# Tuning a minibinder against an Acinetobacter SCPU domain protein

The target is an SCPU domain-containing protein from Acinetobacter: MNKMTQAALAALVLGACSTAVMAGEEGRPNQDRGCNTGSCTGSIPIVVKVPKRCMLKIDTPSIALGDGETETGRFSVGANANYNLLVDTVNRVGTSATTRSEAKSGSNAVGITVETRLAGSSHLIKLNEQKNDITPGRGGWNSYNVSVKSDYVGISKPAGNYSDKLNITVTL

The starting design is a minibinder of 79 residues: MSDLANVELDNSGGELTDEQIRRAVEEALRKARELGEPVNLIIRFKFNGKPVAILIEVDPDETPEEVFEEFLRMLKELP

Co-folded model of the target and the binder:
Amino acid sequence: MNKMTQAALAALVLGACSTAVMAGEEGRPNQDRGCNTGSCTGSIPIVVKVPKRCMLKIDTPSIALGDGETETGRFSVGANANYNLLVDTVNRVGTSATTRSEAKSGSNAVGITVETRLAGSSHLIKLNEQKNDITPGRGGWNSYNVSVKSDYVGISKPAGNYSDKLNITVTL
Amino acid sequence: MSDLANVELDNSGGELTDEQIRRAVEEALRKARELGEPVNLIIRFKFNGKPVAILIEVDPDETPEEVFEEFLRMLKELP
């Protein structure tokens, strides 16, 4: 496919020209008659290709919280087309769309609730539930808040660091 | 859903070098030309300490320099 540039503007043909004229080019003018007025017109098609593009930025690269606490993180999606979003954790509970996951340390686990929402929206995006055809936001960007709440476990679980991971996938 | 092939560079542990970007661009173009259709070039890396992934649809009729410069422009658009 050929890409044409600003030269098309330079090819602007004055309105009365669609063929040559004449023919000999006749030029117009040398005659005493108006019958042989012609015009030459043409066009240069211009095509600007804009391929699909997206960016995913993890604004909060880690979320740390104590048991019984709630903390938030943020990620941002920039795109020039509608996109699909899938969020999921490594330790999601069950096989269906849910907000439940587990932070794990060896054979021990602490339940957590992971809720993702477009910033400024109350609409919940569940783990393992692909949302399709999301419209890009202002300047192409949408921001998402991730709320993670840990169950309180007190002394019922061994001391240690319990972990999980949120995987974010954007497709166009 | 997109059915385009993906060409991925995963440098999630660090910053990108120009050489890594150029190599990934050339691989994406080679694949697009082999298939006769666009492919997705997906690059994962860190930018100012934050994980980032960029996807560019790469057309068979682009040059490596055009795609490389587009990637650099997208880096400048990161907030």
């Amino acid at each position: 496919m050929n890409k044409m540039t600003q030269a098309a503007l330079a090819a602007l043909v004055l309105g009365a020209c669609s063929t040559a004229v004449m023919a000999g080019e006749e030029g117009r003018p040398n005659q005493d008659r108006g019958c042989n007025t012609g015009s030459c017109t043409g066009s240069i098609p211009i095509v600007v290709k804009v391929p699909k593009r997206c960016m995913l930025k993890i604004d909060t690269p880690s979320i740390a919280l104590g048991d019984g606490e709630t903390e938030t993180g943020r990620f941002s999606v920039g795109a020039n087309a509608n996109y699909n979003l899938l969020v999921d954790t490594v330790n999601r509970v069950g096989t269906s769309a849910t907000t439940r996951s587990e932070a794990k340390s060896g054979s021990n686990a602490v339940g957590i609730t992971v809720e993702t929402r477009l910033a400024g929206s109350s609409h919940l995006i569940k783990l393992n539930e692909q949302k399709n055809d999301i419209t890009p936001g202002r300047g192409g960007w949408n921001s998402y808040n991730v709320s993670v709440k840990s169950d309180y476990v007190g002394i019922s679980k061994p001391a240690g660091n319990y972990s999980d991971k949120l995987n974010i996938t954007v497709t166009l | 859903m997109s059915d385009l092939a993906n060409v991925e560079l995963d440098n999630s542990g660090g910053e990108l070098t120009d050489e890594q970007i150029r190599r990934a661009v050339e691989e994406a173009l080679r694949k697009a030309r082999e298939l006769g259709e666009p492919v997705n070039l997906i690059i994962r890396f860190k930018f100012n300490g934050k994980p980032v992934a960029i996807l560019i649809e790469v057309d068979p009729d682009e040059t490596p320099e055009e795609v490389f410069e587009e990637f650099l422009r997208m880096l400048k658009e990161l907030p």

The site runs from target K49 to P61, with W141 and L172 nearby. Much of it is a strand that mixes positive side chains, such as R53 and K57, with hydrophobic ones, such as M55. The binder pairs its third strand with this stretch through backbone hydrogen bonds, while its second helix and tail rest against the target's side chains.

Every structure and every change in binding described here is a computational prediction, with no measurement behind it. Each variant is built on the current lead and compared with it, beginning with the starting design.

## Around target K52, R53 and C54

The first variant changes E to Q at position 70 in the binder's second helix, where the glutamate lies against target R53 and forms a salt bridge with it. Predicted binding is essentially unchanged, so E70 stays. The glutamine keeps the packing and hydrogen bonds to the arginine, which suggests that a negative charge is dispensable here.

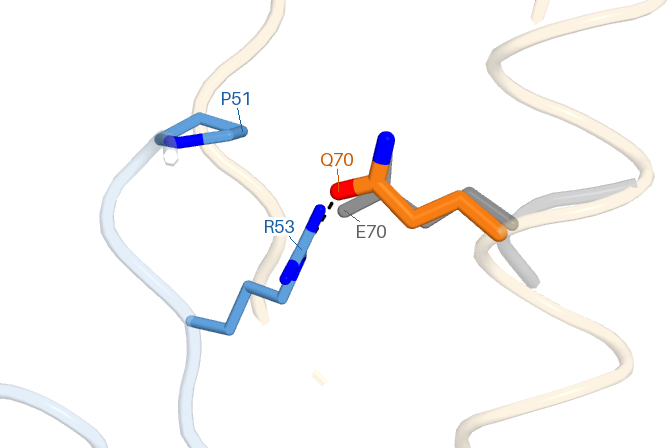
E to Q at binder position 70, with the old side chain in gray, the new one in orange, and target P51 and R53 in blue. Throughout, dashed lines are the polar contacts of just the one model drawn; the description keeps to bonds found in a majority of the models.

Next comes E to K at position 57, a strand residue that pairs with the backbone of target K52 and rests against that lysine. The mutation is predicted to diminish binding and is dropped. No reliable bound arrangement emerges, but repulsion between neighboring positive charges is a plausible cause.

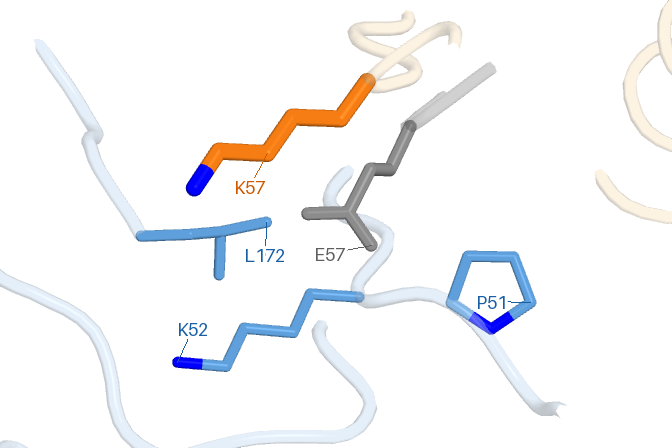
E to K at binder position 57, with target P51, K52 and L172.

Further along the strand is L to M at position 55. The leucine touches target C54 and shares a backbone hydrogen bond with it. This variant scores above the starting design and becomes the current lead. The binder shifts, and methionine keeps both contacts while also reaching target L172. Its longer, more flexible chain probably makes that extra hydrophobic contact possible.

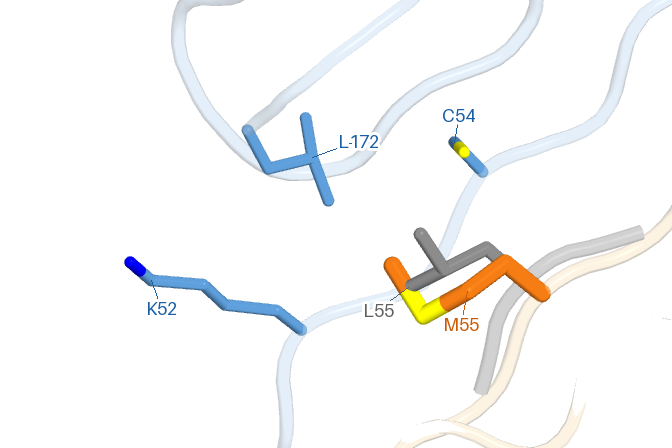
L to M at binder position 55, with target K52, C54 and L172.

## The paired strand and the helix beside it

One variant combines G to I at position 49, P to E at position 51, A to E at position 53 and E to D at position 77. Binder P51 and A53 pair with the backbones of target I58 and L56, and the proline also nestles against target I58 and P61. Binder G49 only grazes target P61, as E77 does target M55 and W141.

The result is a large predicted loss, and the set is discarded. The binder cannot be placed with confidence. Two new charges facing hydrophobic residues may disrupt the pairing, though no single mutation can be blamed.

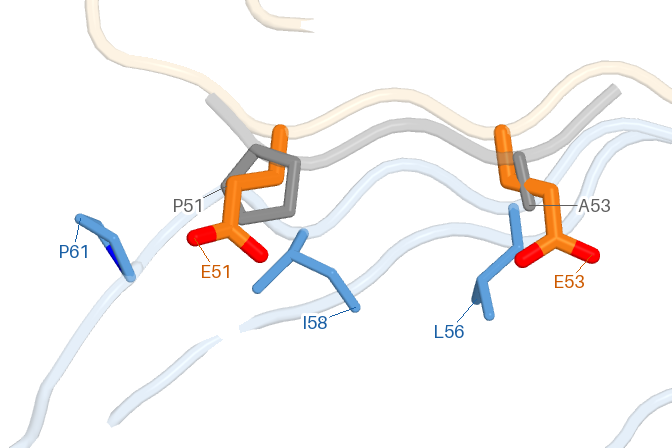
P to E at binder position 51 and A to E at position 53, with target L56, I58 and P61.

In the second helix, M to L at position 74 replaces a side chain that lies across target R53 and M55. The variant scores about level with the current lead, which keeps its methionine. Leucine touches the same two residues, so another hydrophobic group of similar size appears to serve equally well.

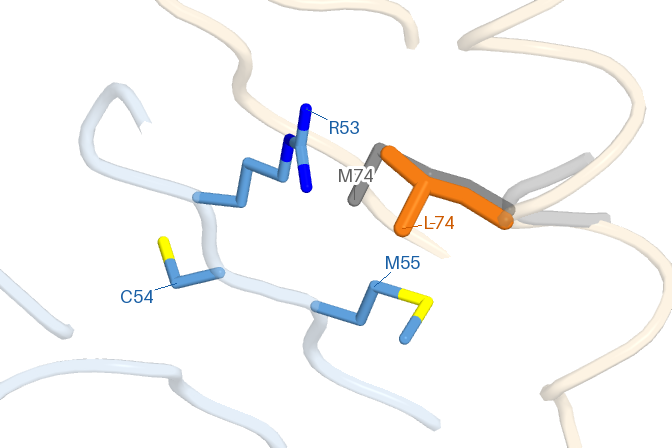
M to L at binder position 74, with target R53, C54 and M55.

The same contact with target R53 and M55 is altered by M to K at position 74. The modelled interaction gets much weaker, and methionine again stays. There is no trustworthy structure to inspect, but lysine would likely bring a positive charge next to the target's arginine, in a spot suited to hydrophobic packing.

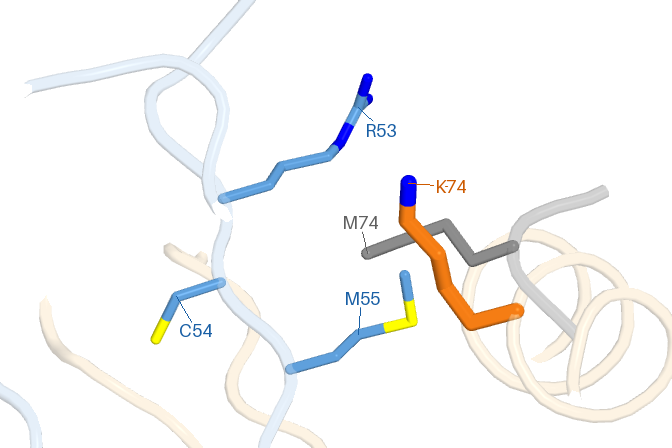
M to K at binder position 74, with target R53, C54 and M55.

Back on the strand, I to S at position 54 shrinks a residue that leans on target M55. This brings a predicted gain and is carried forward. Serine still touches that methionine, while the binder repositions and its D59 picks up a salt bridge to target K49. The smaller side chain may let the two proteins settle together more comfortably.

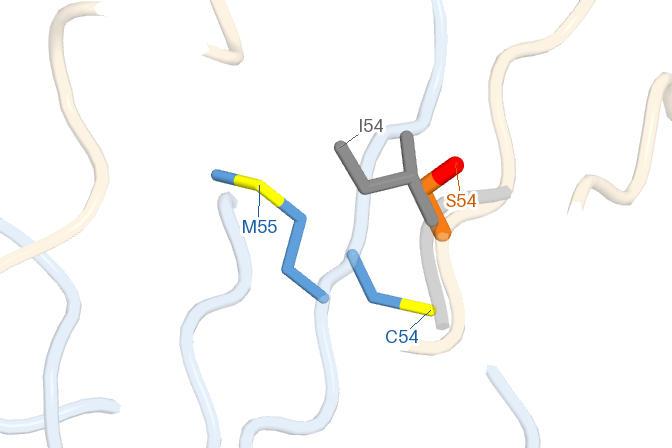
I to S at binder position 54, with target C54 and M55.

E to T at position 70 revisits the glutamate that forms a salt bridge with target R53. The mutation is predicted to boost binding and joins the current lead. Threonine stays against the arginine without the bridge, and the one between binder D59 and target K49 also disappears. These contacts do not explain the gain, although they agree with the glutamine result that position 70 needs no charge.

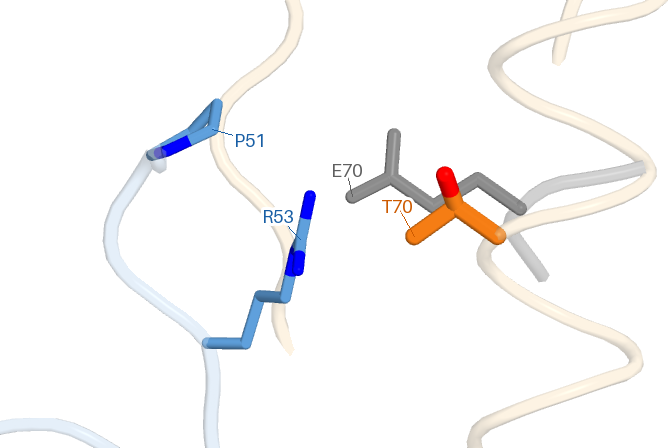
E to T at binder position 70, with target P51 and R53.

The next variant pairs A to K at position 53 with E to A at position 62. Binder A53 hydrogen bonds to the backbone of target L56, and E62 brushes target P51. The pair scores below the current lead and is set aside. The lysine preserves the backbone bond, but the new alanine has no lasting contact, and binder E77 loses a backbone hydrogen bond to target W141. Adding net positive charge near a positive site may be the cost, with either mutation contributing.

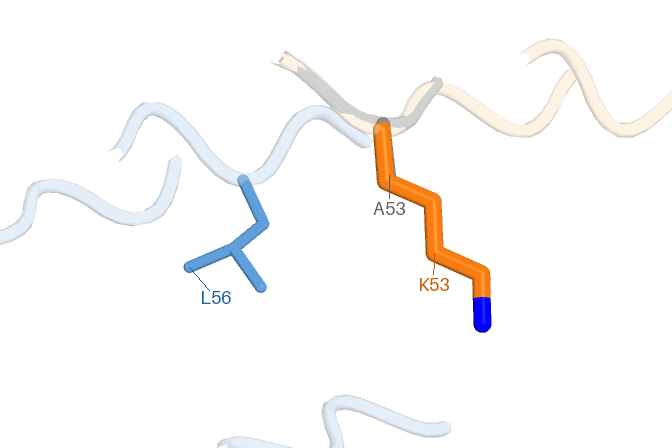
A to K at binder position 53, with target L56.

## The loop facing target K49 and P51

D to T at position 59 changes a loop residue that, in the current lead, only skims target K49. There is no appreciable predicted change, and the aspartate remains. Threonine makes a similarly faint contact with target P51, so one marginal contact seems to be traded for another.

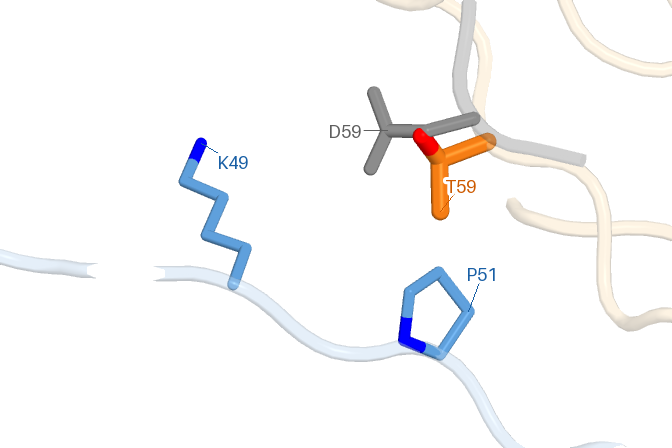
D to T at binder position 59, with target K49 and P51.

Nearby, D to A at position 61 replaces an aspartate that holds a salt bridge to target K49. The modelled interaction is about as strong as before, and the current lead is unchanged. Alanine makes no stable contact, but binder D59 takes up the bridge and binder P79 settles against target K57. The two loop aspartates may be able to cover for each other.

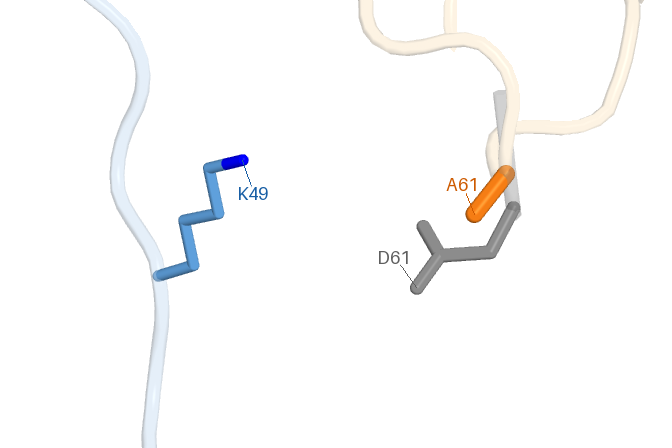
D to A at binder position 61, with target K49.

## The tail and the region around target K57

At the binder's last residue comes P to I at position 79. The proline rests on target W141, and its backbone hydrogen bonds to target K57. A predicted loss follows, so proline is retained. Isoleucine finds no steady partner, and other contacts go too: binder K50 with target K57, binder S54 with target M55, and the backbone bond from binder E77 to target W141. Proline's rigid ring probably holds the tail in a shape that supports its neighbors.

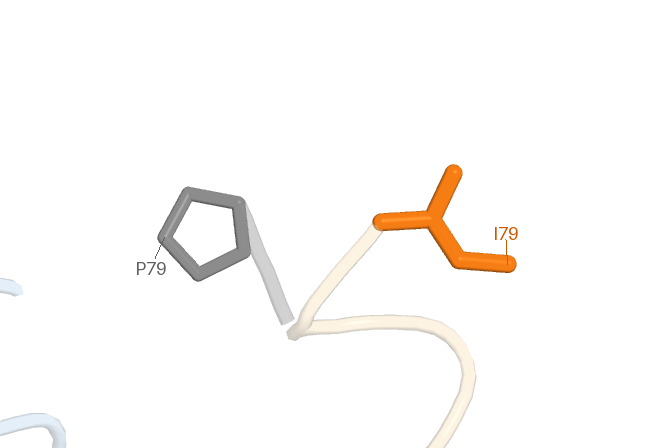
P to I at binder position 79, with the old binder overlaid on the new pose and no target residue close enough to draw.

Another variant makes M to N at position 1 and K to L at position 50. Binder M1 just reaches target T171, while K50 lies along target K57 and D59 and hydrogen bonds to the latter's backbone. The modelled interaction gets stronger, and both mutations are kept.

Leucine gives up the hydrogen bond and sits against target D59 and P61, while the asparagine lightly touches target K52 and L172. Hydrophobic contact with the proline and less positive charge near target K57 could both help, but neither mutation is tested alone.

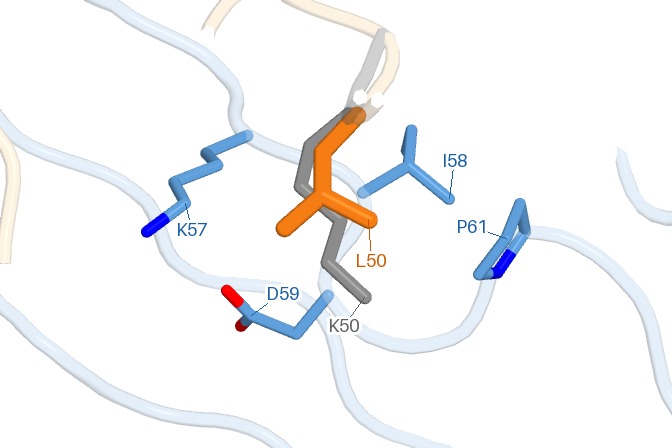
K to L at binder position 50, with target K57, I58, D59 and P61.

## Across the strand, helices and loops

L to G at position 50 comes together with A to L at position 53, E to R at position 62 and E to A at position 77. Beforehand, binder L50 covers target D59 and P61, A53 pairs with target L56, E62 grazes target P51, and E77 has a backbone bond to target W141. The variant scores far below the current lead and goes no further.

Binder L53 keeps the pairing and adds packing on target L56, and binder I56 now meets target R53. However, the other three new residues make only glancing contacts, and binder P79 loses its bond to target K57. Glycine may cost both packing and strand stability, though its share of the loss is unknown.

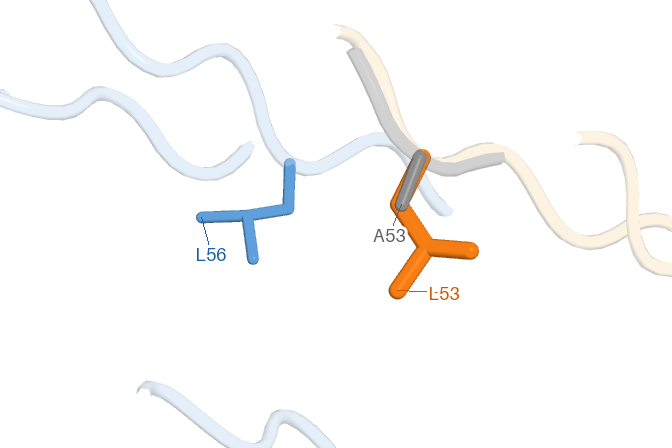
A to L at binder position 53, with target L56.

The next combination is V to T at position 52, F to V at position 71, L to Y at position 75 and P to R at position 79. Binder V52 presses on target K57, F71 and L75 sit at the fringe of target M55, and P79 engages target K57 and W141. Together they are predicted to diminish binding sharply, and none is adopted.

The threonine and tyrosine hardly reach the target, and the valine and arginine have no persistent contact. Binder N1 and I56 gain packing on target K52 and R53, but binder S54 leaves target M55 and E77 loses its bond to target W141. Removing the proline is a likely contributor, given the earlier isoleucine result, and the helix mutations may also disturb the binder's core.

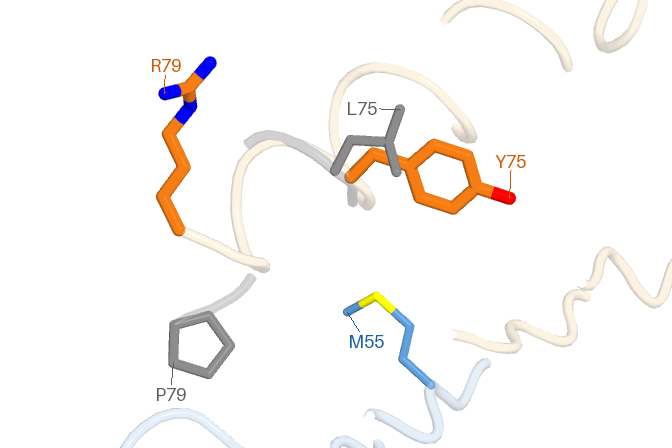
P to R at binder position 79 and L to Y at position 75, with target M55 and the old binder overlaid on the new pose.

E to M at position 62 is then paired with M to V at position 74. The glutamate has a passing contact with target P51, and binder M74 spans target R53 and M55. The predicted loss is large, leaving the current lead in place. Binder M62 now packs against target P51 and binder P79 against target K57, but valine reaches only target M55, and binder E77 loses its bond to target W141. Since leucine is tolerated at position 74, valine may simply be too short, although this pair does not isolate it.

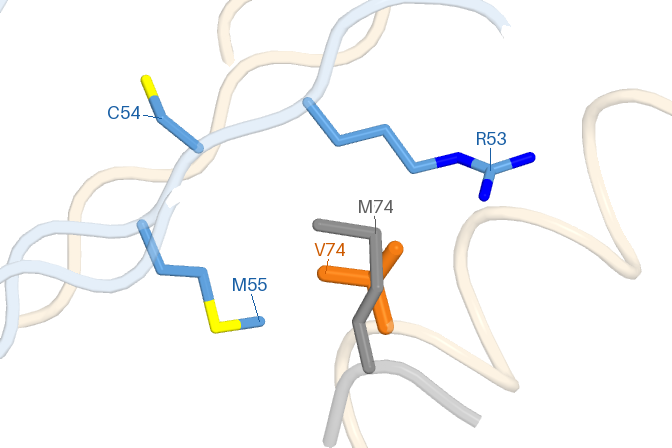
M to V at binder position 74, with target R53, C54 and M55.

A further variant carries E to R at position 26, I to M at position 56, D to M at position 59 and L to V at position 75. In the current lead, binder D59 forms a salt bridge with target K49. Binder I56 skims target K52 and R53, L75 skims target M55, and E26 has no regular contact. This set yields a predicted gain and becomes the current lead.

Binder M59 lies against target P51, while the other three positions remain as peripheral as before. Binder E57 adds a hydrogen bond to the backbone of target K52, and E77 loses its bond to target W141. Exchanging an intermittent salt bridge for hydrophobic packing may help, but the credit belongs to the whole set.

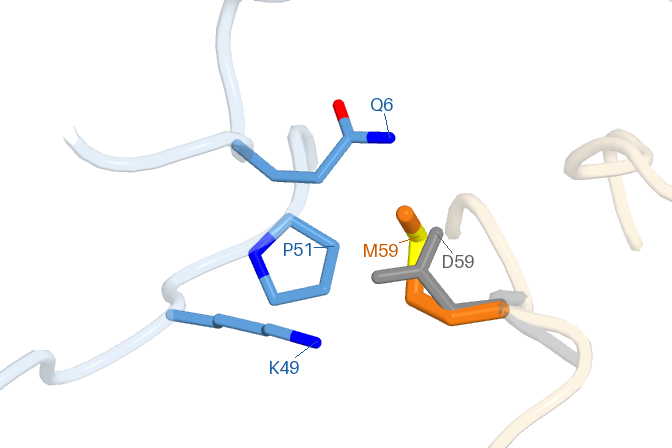
D to M at binder position 59, with target Q6, K49 and P51.

In the first helix, K to E at position 31 reverses the charge of a residue with no consistent target contact. The variant scores on a par with the current lead and is not kept. Glutamate finds no partner either, probably because it sits too far from the site.

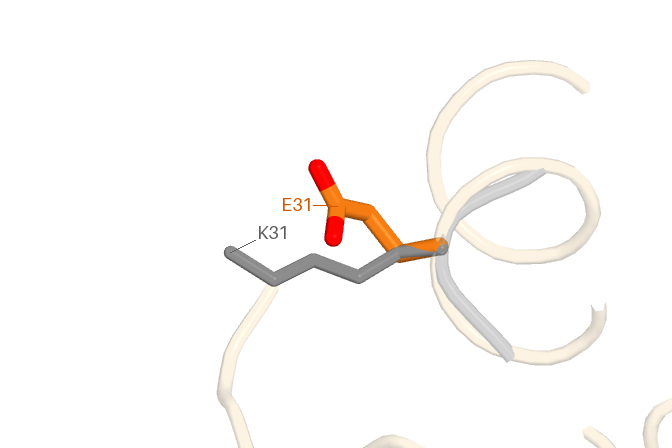
K to E at binder position 31, with no target residue close enough to draw.

## The whole interface

The best design overall is the one that introduces R26, M56, M59 and V75, on top of the earlier M55, S54, T70, N1 and L50. Its sequence is: NSDLANVELDNSGGELTDEQIRRAVREALRKARELGEPVNLIIRFKFNGLPVASMMEVMPDETPEEVFETFLRMVKELP

It scores far above the starting design in predicted binding, and its interface is modelled with confidence.

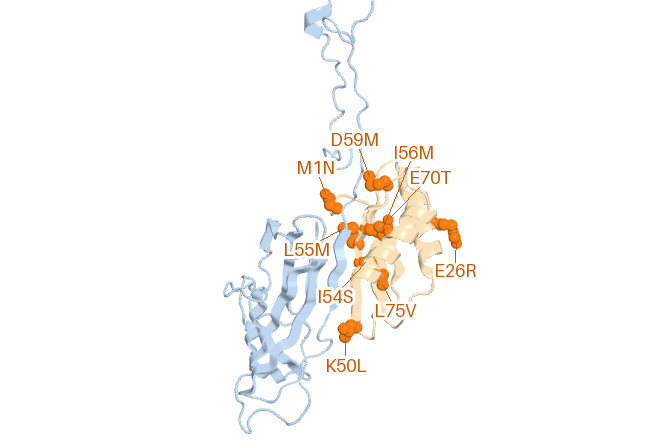
The final complex, with the target in pale blue, the binder in pale orange and the side chains that differ from the start as orange spheres.

The predictions favor a binder built around strand pairing, with binder P51, A53, M55 and E57 bonded to the backbones of target I58, L56, C54 and K52, respectively. Along that strand they prefer a small serine at position 54 and a methionine at 55 that can reach target L172. In the second helix, position 74 suits methionine or leucine, hydrophobic and long enough to span target R53 and M55, while position 70 does best with threonine. Proline at 79 appears to secure the tail against target K57 and W141.

Hydrophobic side chains at binder positions 50 and 59, facing target P61 and P51, also look useful, though both arrive alongside other mutations. The individual salt bridges from binder positions 59, 61 and 70 seem dispensable. The predictions argue against lysine at binder position 57 or 74 and against replacing the terminal proline. On the less direct evidence of combined mutations, they also discourage glycine at 50, a short side chain at 74 and a bulky or charged one at 53.